# Substitutions in a minibinder against a PIN family toxin

The target was a bacterial protein, a putative PIN family toxin component of a toxin-antitoxin system.

Target sequence: MAKERVILDVNVWISGLLWTGTPNRLIQAAEDGDLTLVTTPAIVEEIRGAFARPKFAARITALNTSMGELMESLLSIVEVIQDPRIEAVISQDPDDDKILACAVAAGAGSIVSGDHHLLALKRYSGIPIVTPKQFWDAWAKRPE

Starting binder sequence: MKKEELIEVYRLLNSPNPDKEEVEAAIKKAFPDEEDFKKAKKAYEEGSEESLLKVGMNVLVSR

The predicted pose of the binder on its target:
């Protein structure tokens, strides 16, 4: 059975790496080899940049970890593909455009986001855009 | 470059007392091309995780 290829937006990655909850369960499923999380260099740099922001510093300290260790964990989990060419503005947020373009280039089955702007699209190029909870609830029912 | 070789560079840099020679050997293994090695070594010497990640990502996807 082919593993589903899934794109997480940046905030789902941050939530999954820093907190327990449904985003973390998705990352654990990928670590277990049950699905494939795909990303690009541009998205990885955006995640790194987000971890460098002061608003996560207290949580990173509380976990006794570092940005370097979080990036090591991320790299150990993901498949990285080349940044796709974005030939037209898809949305008003270039960060959203990277996620949508990655999903198409990756052949993704799902885009997982908590971002209201991405979720409002419902689908992009036939690819559903769902919350972590929506994804996980459907995932729990999957045939083996 | 294999992703595992880049991860090993990160693991060494994340250790409390990274051995310089061990780190440089891991960088050479991950970045065997001389120009890539120079960039990665410079990033390590400057302590720039941003630059190291950039070089690593560019090499990883260039296949």
């Amino acid at each position: 059975m082919a593993k589903e290829r899934v794109i997480l937006d940046v905030n789902v990655w941050i939530s999954g790496l820093l907190w327990t909850g449904t985003p973390n369960r998705l990352i654990q499923a990928a670590e277990d080899g049950d699905l494939t999380l795909v990303t690009t260099p541009a998205i990885v740099e955006e995640i790194r940049g987000a971890f460098a922001r002061p608003k996560f510093a207290a949580r990173i300290t509380a976990l006794n970890t570092s940005m370097g260790e979080l990036m090591e964990s991320l790299l150990s989990i993901v498949e990285v593909i080349q940044d796709p060419r974005i030939e037209a503005v898809i949305s008003q947020d270039p960060d959203d455009d990277k996620i949508l373009a990655c999903a198409v280039a990756a052949g993704a089955g799902s885009i997982v986001s908590g971002d209201h702007h991405l979720l409002a699209l419902k689908r992009y190029s036939g690819i559903p855009i769902v919350t972590p909870k929506q994804f996980w609830d459907a995932w729990a029912k999957r045939p083996e | 470059m294999k992703k595992e070789e880049l991860i090993e560079v990160y693991r060494l840099l994340n250790s409390p007392n990274p051995d310089k020679e061990e780190v440089e050997a891991a960088i050479k293994k991950a970045f065997p091309d001389e120009e890539d090695f120079k960039k990665a070594k410079k990033a390590y010497e400057e302590g720039s995780e941003e630059s190291l990640l950039k070089v690593g990502m560019n090499v990883l996807v260039s296949r």

All structures and outcomes below were computed with a structural model and, though plausible, have not been verified by measurement.

Variant 1. With phenylalanine in place of Glu50, isoleucine in place of Leu53 and glutamate in place of Leu60, the design became a far weaker predicted binder. These positions in the binder's fourth helix had touched the target's Arg48, Val44 and Val80. No reliable complex emerged, but placing a charge beside nonpolar Val80 may have been costly. The starting design remained the parent sequence, the best so far and the basis for the next variant.

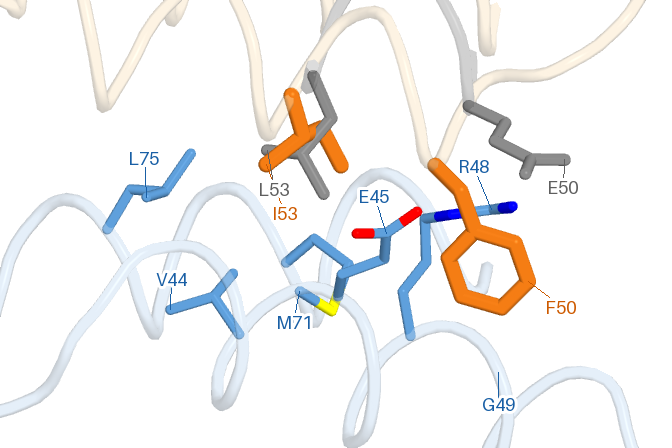
Phenylalanine and isoleucine (orange) in place of Glu50 and Leu53 (gray), with target residues including Val44, Arg48 and Leu75 (blue). Each close-up shows one of several predicted models, with close polar atoms joined by dashes; the text follows the consensus of the predictions, so the two can differ.

Variant 2. As I read the prediction, lysine in place of both Ile7 and Arg11, with phenylalanine in place of Asn14, was a large loss for binding. In the binder's first helix, Ile7 had rested against target Leu75 and Ser76, while Asn14 had hydrogen-bonded to target Glu72 and the Gly68 backbone. The new contacts were uncertain, though a phenylalanine side chain cannot form those bonds.

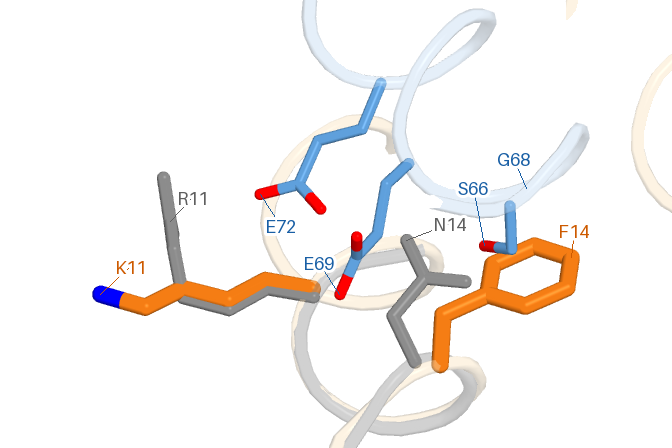
Phenylalanine in place of Asn14 and lysine in place of Arg11, overlaid on the parent's pose beside target Gly68 and Glu72.

Variant 3. Predicted affinity with aspartate in place of Leu53, isoleucine in place of Met57 and methionine in place of Val61 stood far below that of the parent sequence. The original residues had covered a largely nonpolar target patch including Pro41, Val44 and Val80. The variant could not be placed reliably, perhaps because added charge and altered shapes fitted that patch poorly.

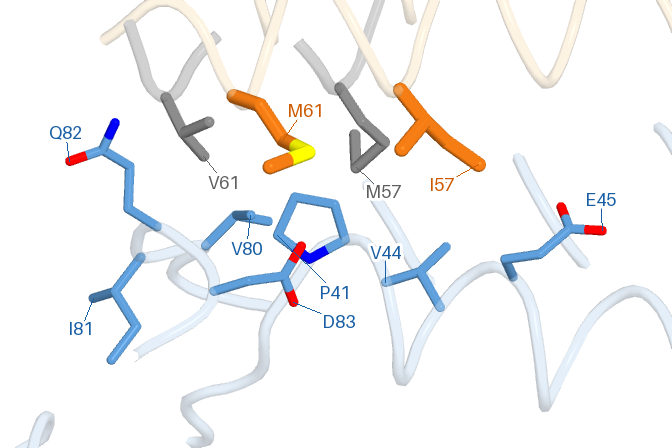
Isoleucine in place of Met57 and methionine in place of Val61, near target Pro41, Val44 and Val80.

Variant 4. Once aspartate was introduced in place of both Leu53 and Val61, with isoleucine in place of Leu60, modelled binding became far weaker. Binder Val61 had nestled against target Pro41, Val80, Ile81 and Gln82. No clear binding geometry remained, plausibly because burying aspartate strips away water without supplying a charged partner.

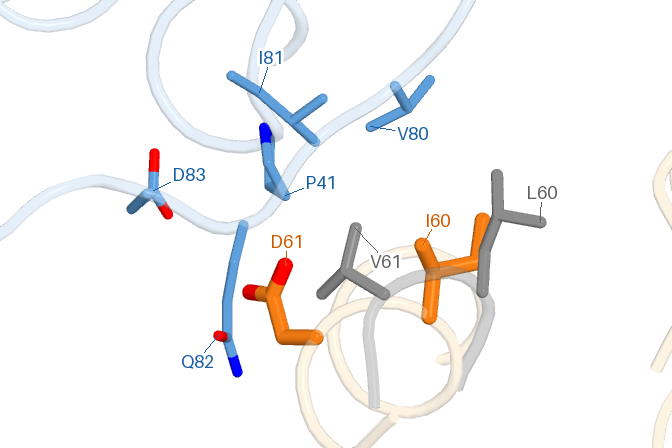
Aspartate in place of Val61 and isoleucine in place of Leu60, overlaid on the parent's pose near target Pro41, Val80 and Gln82.

Variant 5. To my eye, valine in place of Lys3, asparagine in place of Tyr10 and leucine in place of Met57 amounted to a large predicted loss. Binder Lys3 had hydrogen-bonded to the target backbone at Leu75 and Val78, and Tyr10 had lain against target Glu72 and Leu75. The new arrangement was unresolved, but the shorter replacements probably could not keep those contacts.

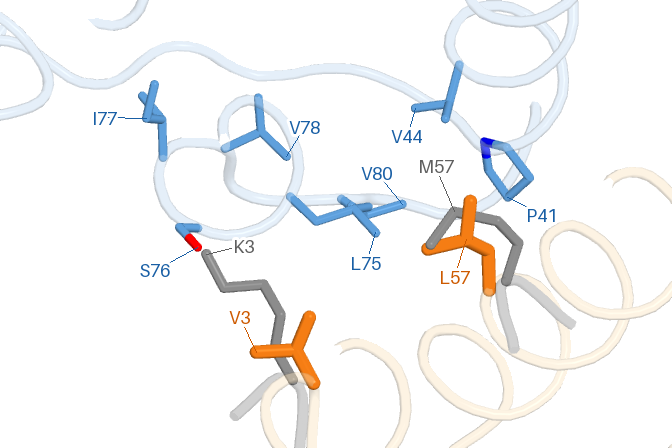
Leucine in place of Met57 and valine in place of Lys3, with target Val44, Leu75 and Val78.

Variant 6. Computed affinity with arginine in place of Asn14, leucine in place of Met57 and asparagine in place of Ser62 stood above that of the parent sequence. Arg14 traded hydrogen bonds for a salt bridge to target Glu72, and Asn62 added a hydrogen bond to target Gln82. Leu57 kept the target's Pro41, Val44 and Val80 but lost Leu75. The new polar links may have helped, although no substitution was tested alone. All three were carried forward.

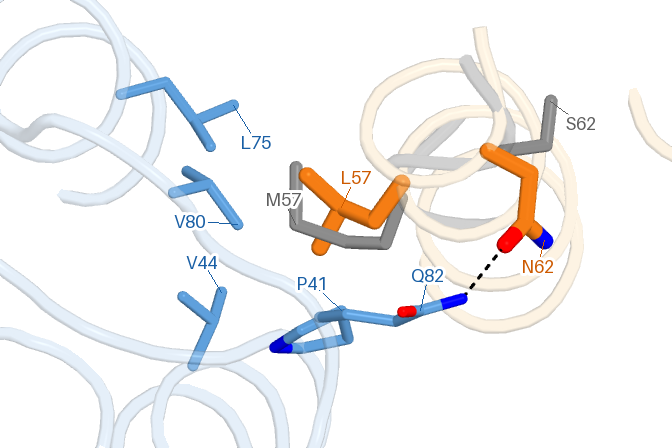
Leucine in place of Met57 and asparagine in place of Ser62, with target Pro41, Val80 and Gln82.

Variant 7. With phenylalanine in place of Arg11, aspartate in place of Glu50 and isoleucine in place of Lys54, the design became a much weaker binder in the model. Arg11 and Lys54 had touched the target's Glu72 and Glu45, respectively. No dependable complex was found, possibly because positive charges had been removed beside acidic residues.

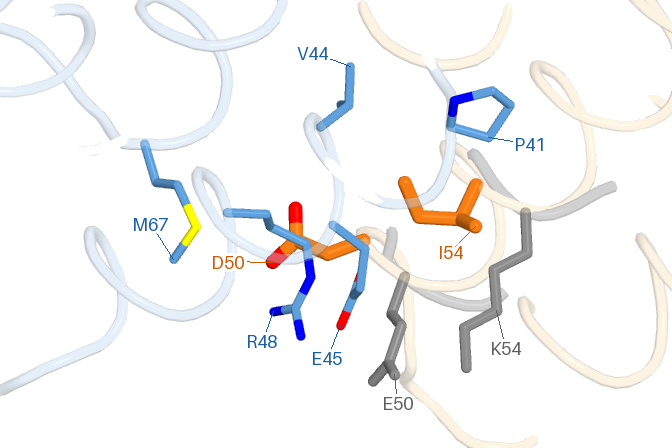
Aspartate in place of Glu50 and isoleucine in place of Lys54, near target Glu45 and Arg48.

Variant 8. I read isoleucine in place of Val9, glutamine in place of Arg14 and serine in place of Asn62 as a large loss for predicted binding. Binder position 9 made no lasting contact either way. Gln14 still touched target Gly68, but the salt bridge to Glu72 and the hydrogen bond from position 62 to Gln82 vanished, suggesting that one or both mattered.

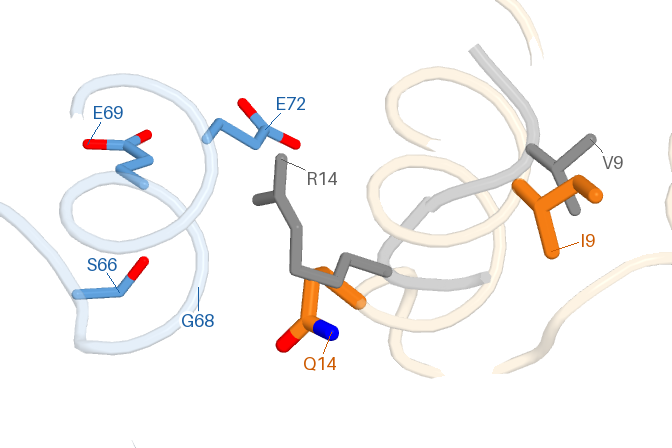
Glutamine in place of Arg14 and isoleucine in place of Val9, with target Gly68 and Glu72.

Variant 9. Expected affinity with aspartate in place of Glu49, histidine in place of Glu50 and isoleucine in place of Leu53 fell far below that of the parent sequence. Glu50 had formed a salt bridge with target Arg48, while the other two had only grazed the target. Without a trustworthy new structure, the cause stayed unclear.

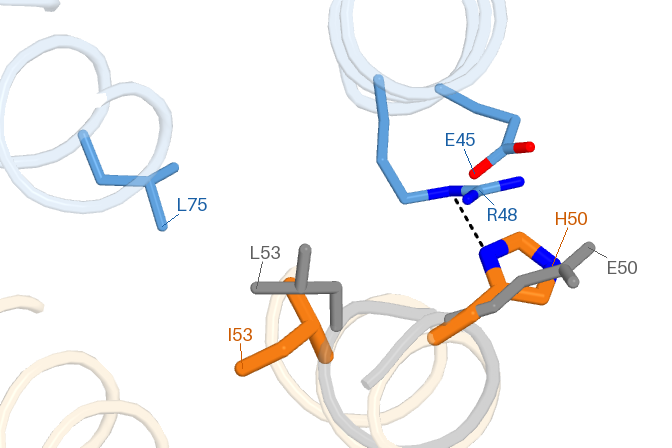
Histidine in place of Glu50 and isoleucine in place of Leu53, near target Glu45, Arg48 and Leu75.

Variant 10. Once arginine stood in place of both Lys3 and Glu50, with tyrosine in place of Leu53, predicted binding became far weaker. Lys3 had hydrogen-bonded to the target backbone at Leu75, Ser76 and Val78, around the end of a helix. The bulkier residues may have crowded the interface, but their placement was uncertain.

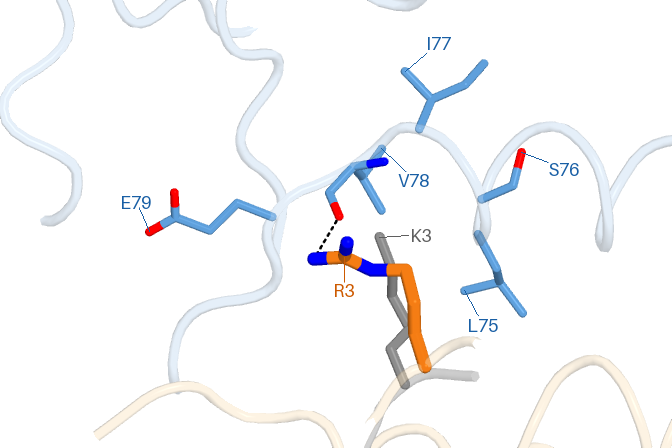
Arginine in place of Lys3, beside target Leu75, Ser76 and Val78.

Variant 11. The way I see it, glutamine in place of both Lys38 and Arg63, with alanine in place of Glu49, was a large predicted gain. Only Glu49 had brushed the target, at Met67 and Gly68, and none of the replacements made steady contact. Elsewhere, binder Leu53 and Leu57 settled against target Leu75, while Glu50 lost both its salt bridge to target Arg48 and its unfavorable closeness to Glu45. Better seating was a possible cause, though direct contacts did not explain the gain. This variant became the parent sequence.

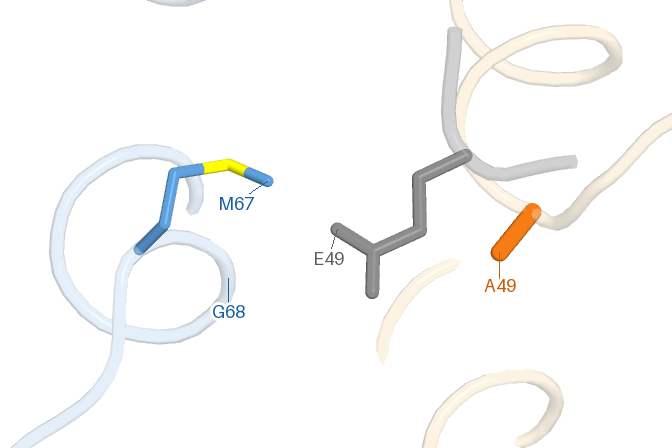
Alanine in place of Glu49, with target Met67 and Gly68.

Variant 12. Modelled affinity with serine in place of Glu4, arginine in place of Lys54 and tyrosine in place of Leu60 stood about level with that of the parent sequence. Arg54 gained a salt bridge to target Glu45 but approached the target's positive Arg48, so the effects may have cancelled. Ser4 had no stable contact, and Tyr60, like leucine, only skimmed target Val80. The substitutions were not kept.

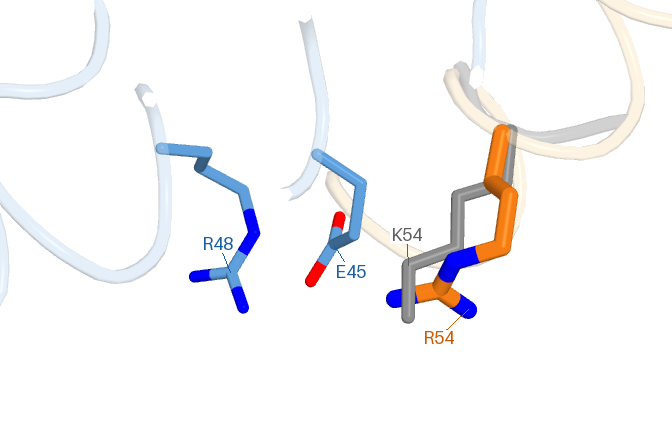
Arginine in place of Lys54, with target Glu45 and Arg48.

Variant 13. With methionine in place of both Arg14 and Leu57, and aspartate in place of Glu50, the design became a far weaker predicted binder. Asp50 formed a salt bridge to target Arg48, and Met57 added contact with target Val80. However, binder positions 10 and 14 both lost target Glu72, as in variant 8, which may have outweighed those additions.

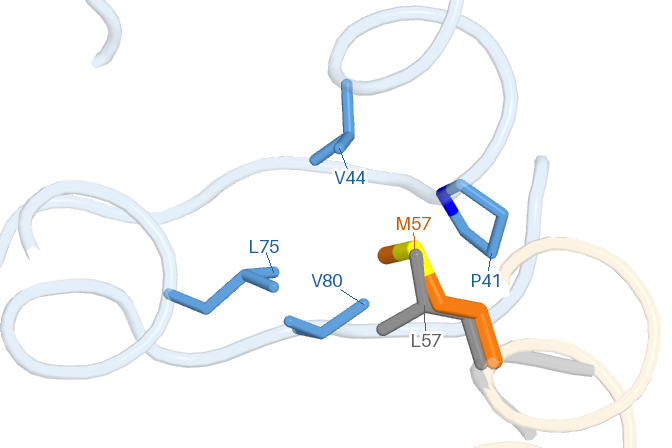
Methionine in place of Leu57, among target Pro41, Val44, Leu75 and Val80.

Variant 14. In my reading, arginine in place of Tyr10, lysine in place of Glu50 and glutamate in place of Leu57 meant a large loss for computed binding. Tyr10 had covered target Gly68, Met71 and Glu72, and Leu57 had met target Pro41, Val44 and Leu75. No convincing complex formed, and glutamate probably suited that hydrophobic cluster poorly.

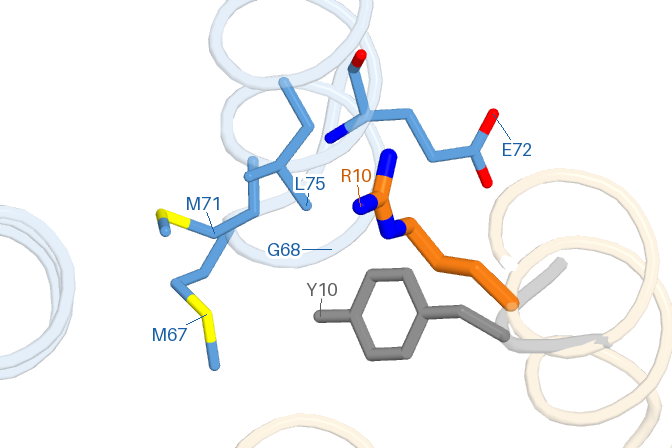
Arginine in place of Tyr10, overlaid on the parent's pose near target Gly68, Met71 and Glu72.

Variant 15. Predicted affinity with tryptophan in place of Tyr10, arginine in place of Lys54 and proline in place of Leu60 stood far below that of the parent sequence. The new contacts could not be established. Arg54 had been tolerated in variant 12, so likelier causes were the larger ring near target Gly68 and Met71, or proline disrupting the binder's fourth helix.

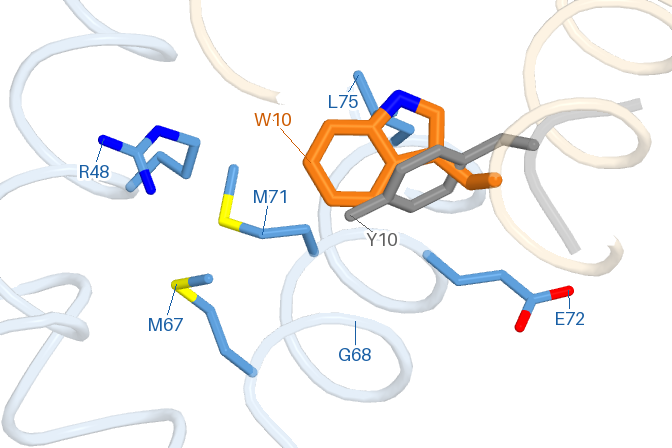
Tryptophan in place of Tyr10, with target Gly68, Met71 and Glu72.

Variant 16. Once arginine was introduced in place of Glu50, tyrosine in place of Leu60 and aspartate in place of Asn62, modelled binding became weaker. Arg50 paired with target Glu45 but lay near the like-charged Arg48. Tyr60 leaned on target Val80, and Asp62 kept the hydrogen bond to target Gln82. Repulsion may have contributed, as may the contacts that binder Leu53 and Lys54 lost with target Leu75 and Glu45.

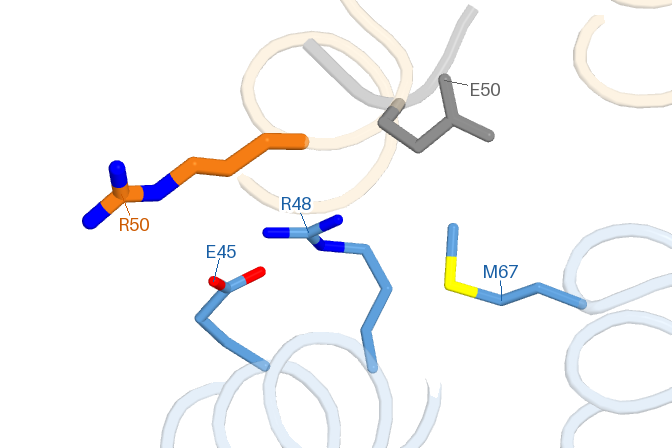
Arginine in place of Glu50, near target Glu45 and Arg48.

Variant 11, which also carried the substitutions of variant 6, was the best design overall and was predicted to bind far better than the start.

Final sequence: MKKEELIEVYRLLRSPNPDKEEVEAAIKKAFPDEEDFQKAKKAYEEGSAESLLKVGLNVLVNQ

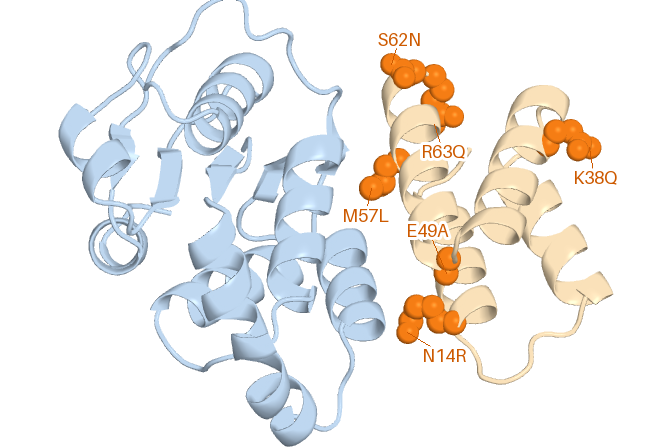
The final complex, with the target pale blue, the binder pale orange and side chains that differ from the start as orange spheres.

Against this target, the predictions favored an interface carried by two binder helices, although the grouped substitutions left individual preferences as inferences. In the first helix, they favored Lys3 for backbone hydrogen bonds, nonpolar Ile7 against target Leu75, aromatic Tyr10 over target Gly68 and Met71, and positive Arg11 and Arg14 beside target Glu72. In the fourth, they favored aliphatic Leu53, Leu57 and Val61 across the target's Pro41, Val44, Leu75 and Val80, with Asn62 hydrogen-bonding to target Gln82. Neutral residues at binder positions 38, 49 and 63 were favored as a set.

The predictions argued against losing Arg14, putting acidic residues on the hydrophobic patch or placing proline within the fourth helix. Variants that added salt bridges to the target's neighboring Glu45 and Arg48 showed no predicted gain, perhaps because a charge attracted to one can be repelled by the other.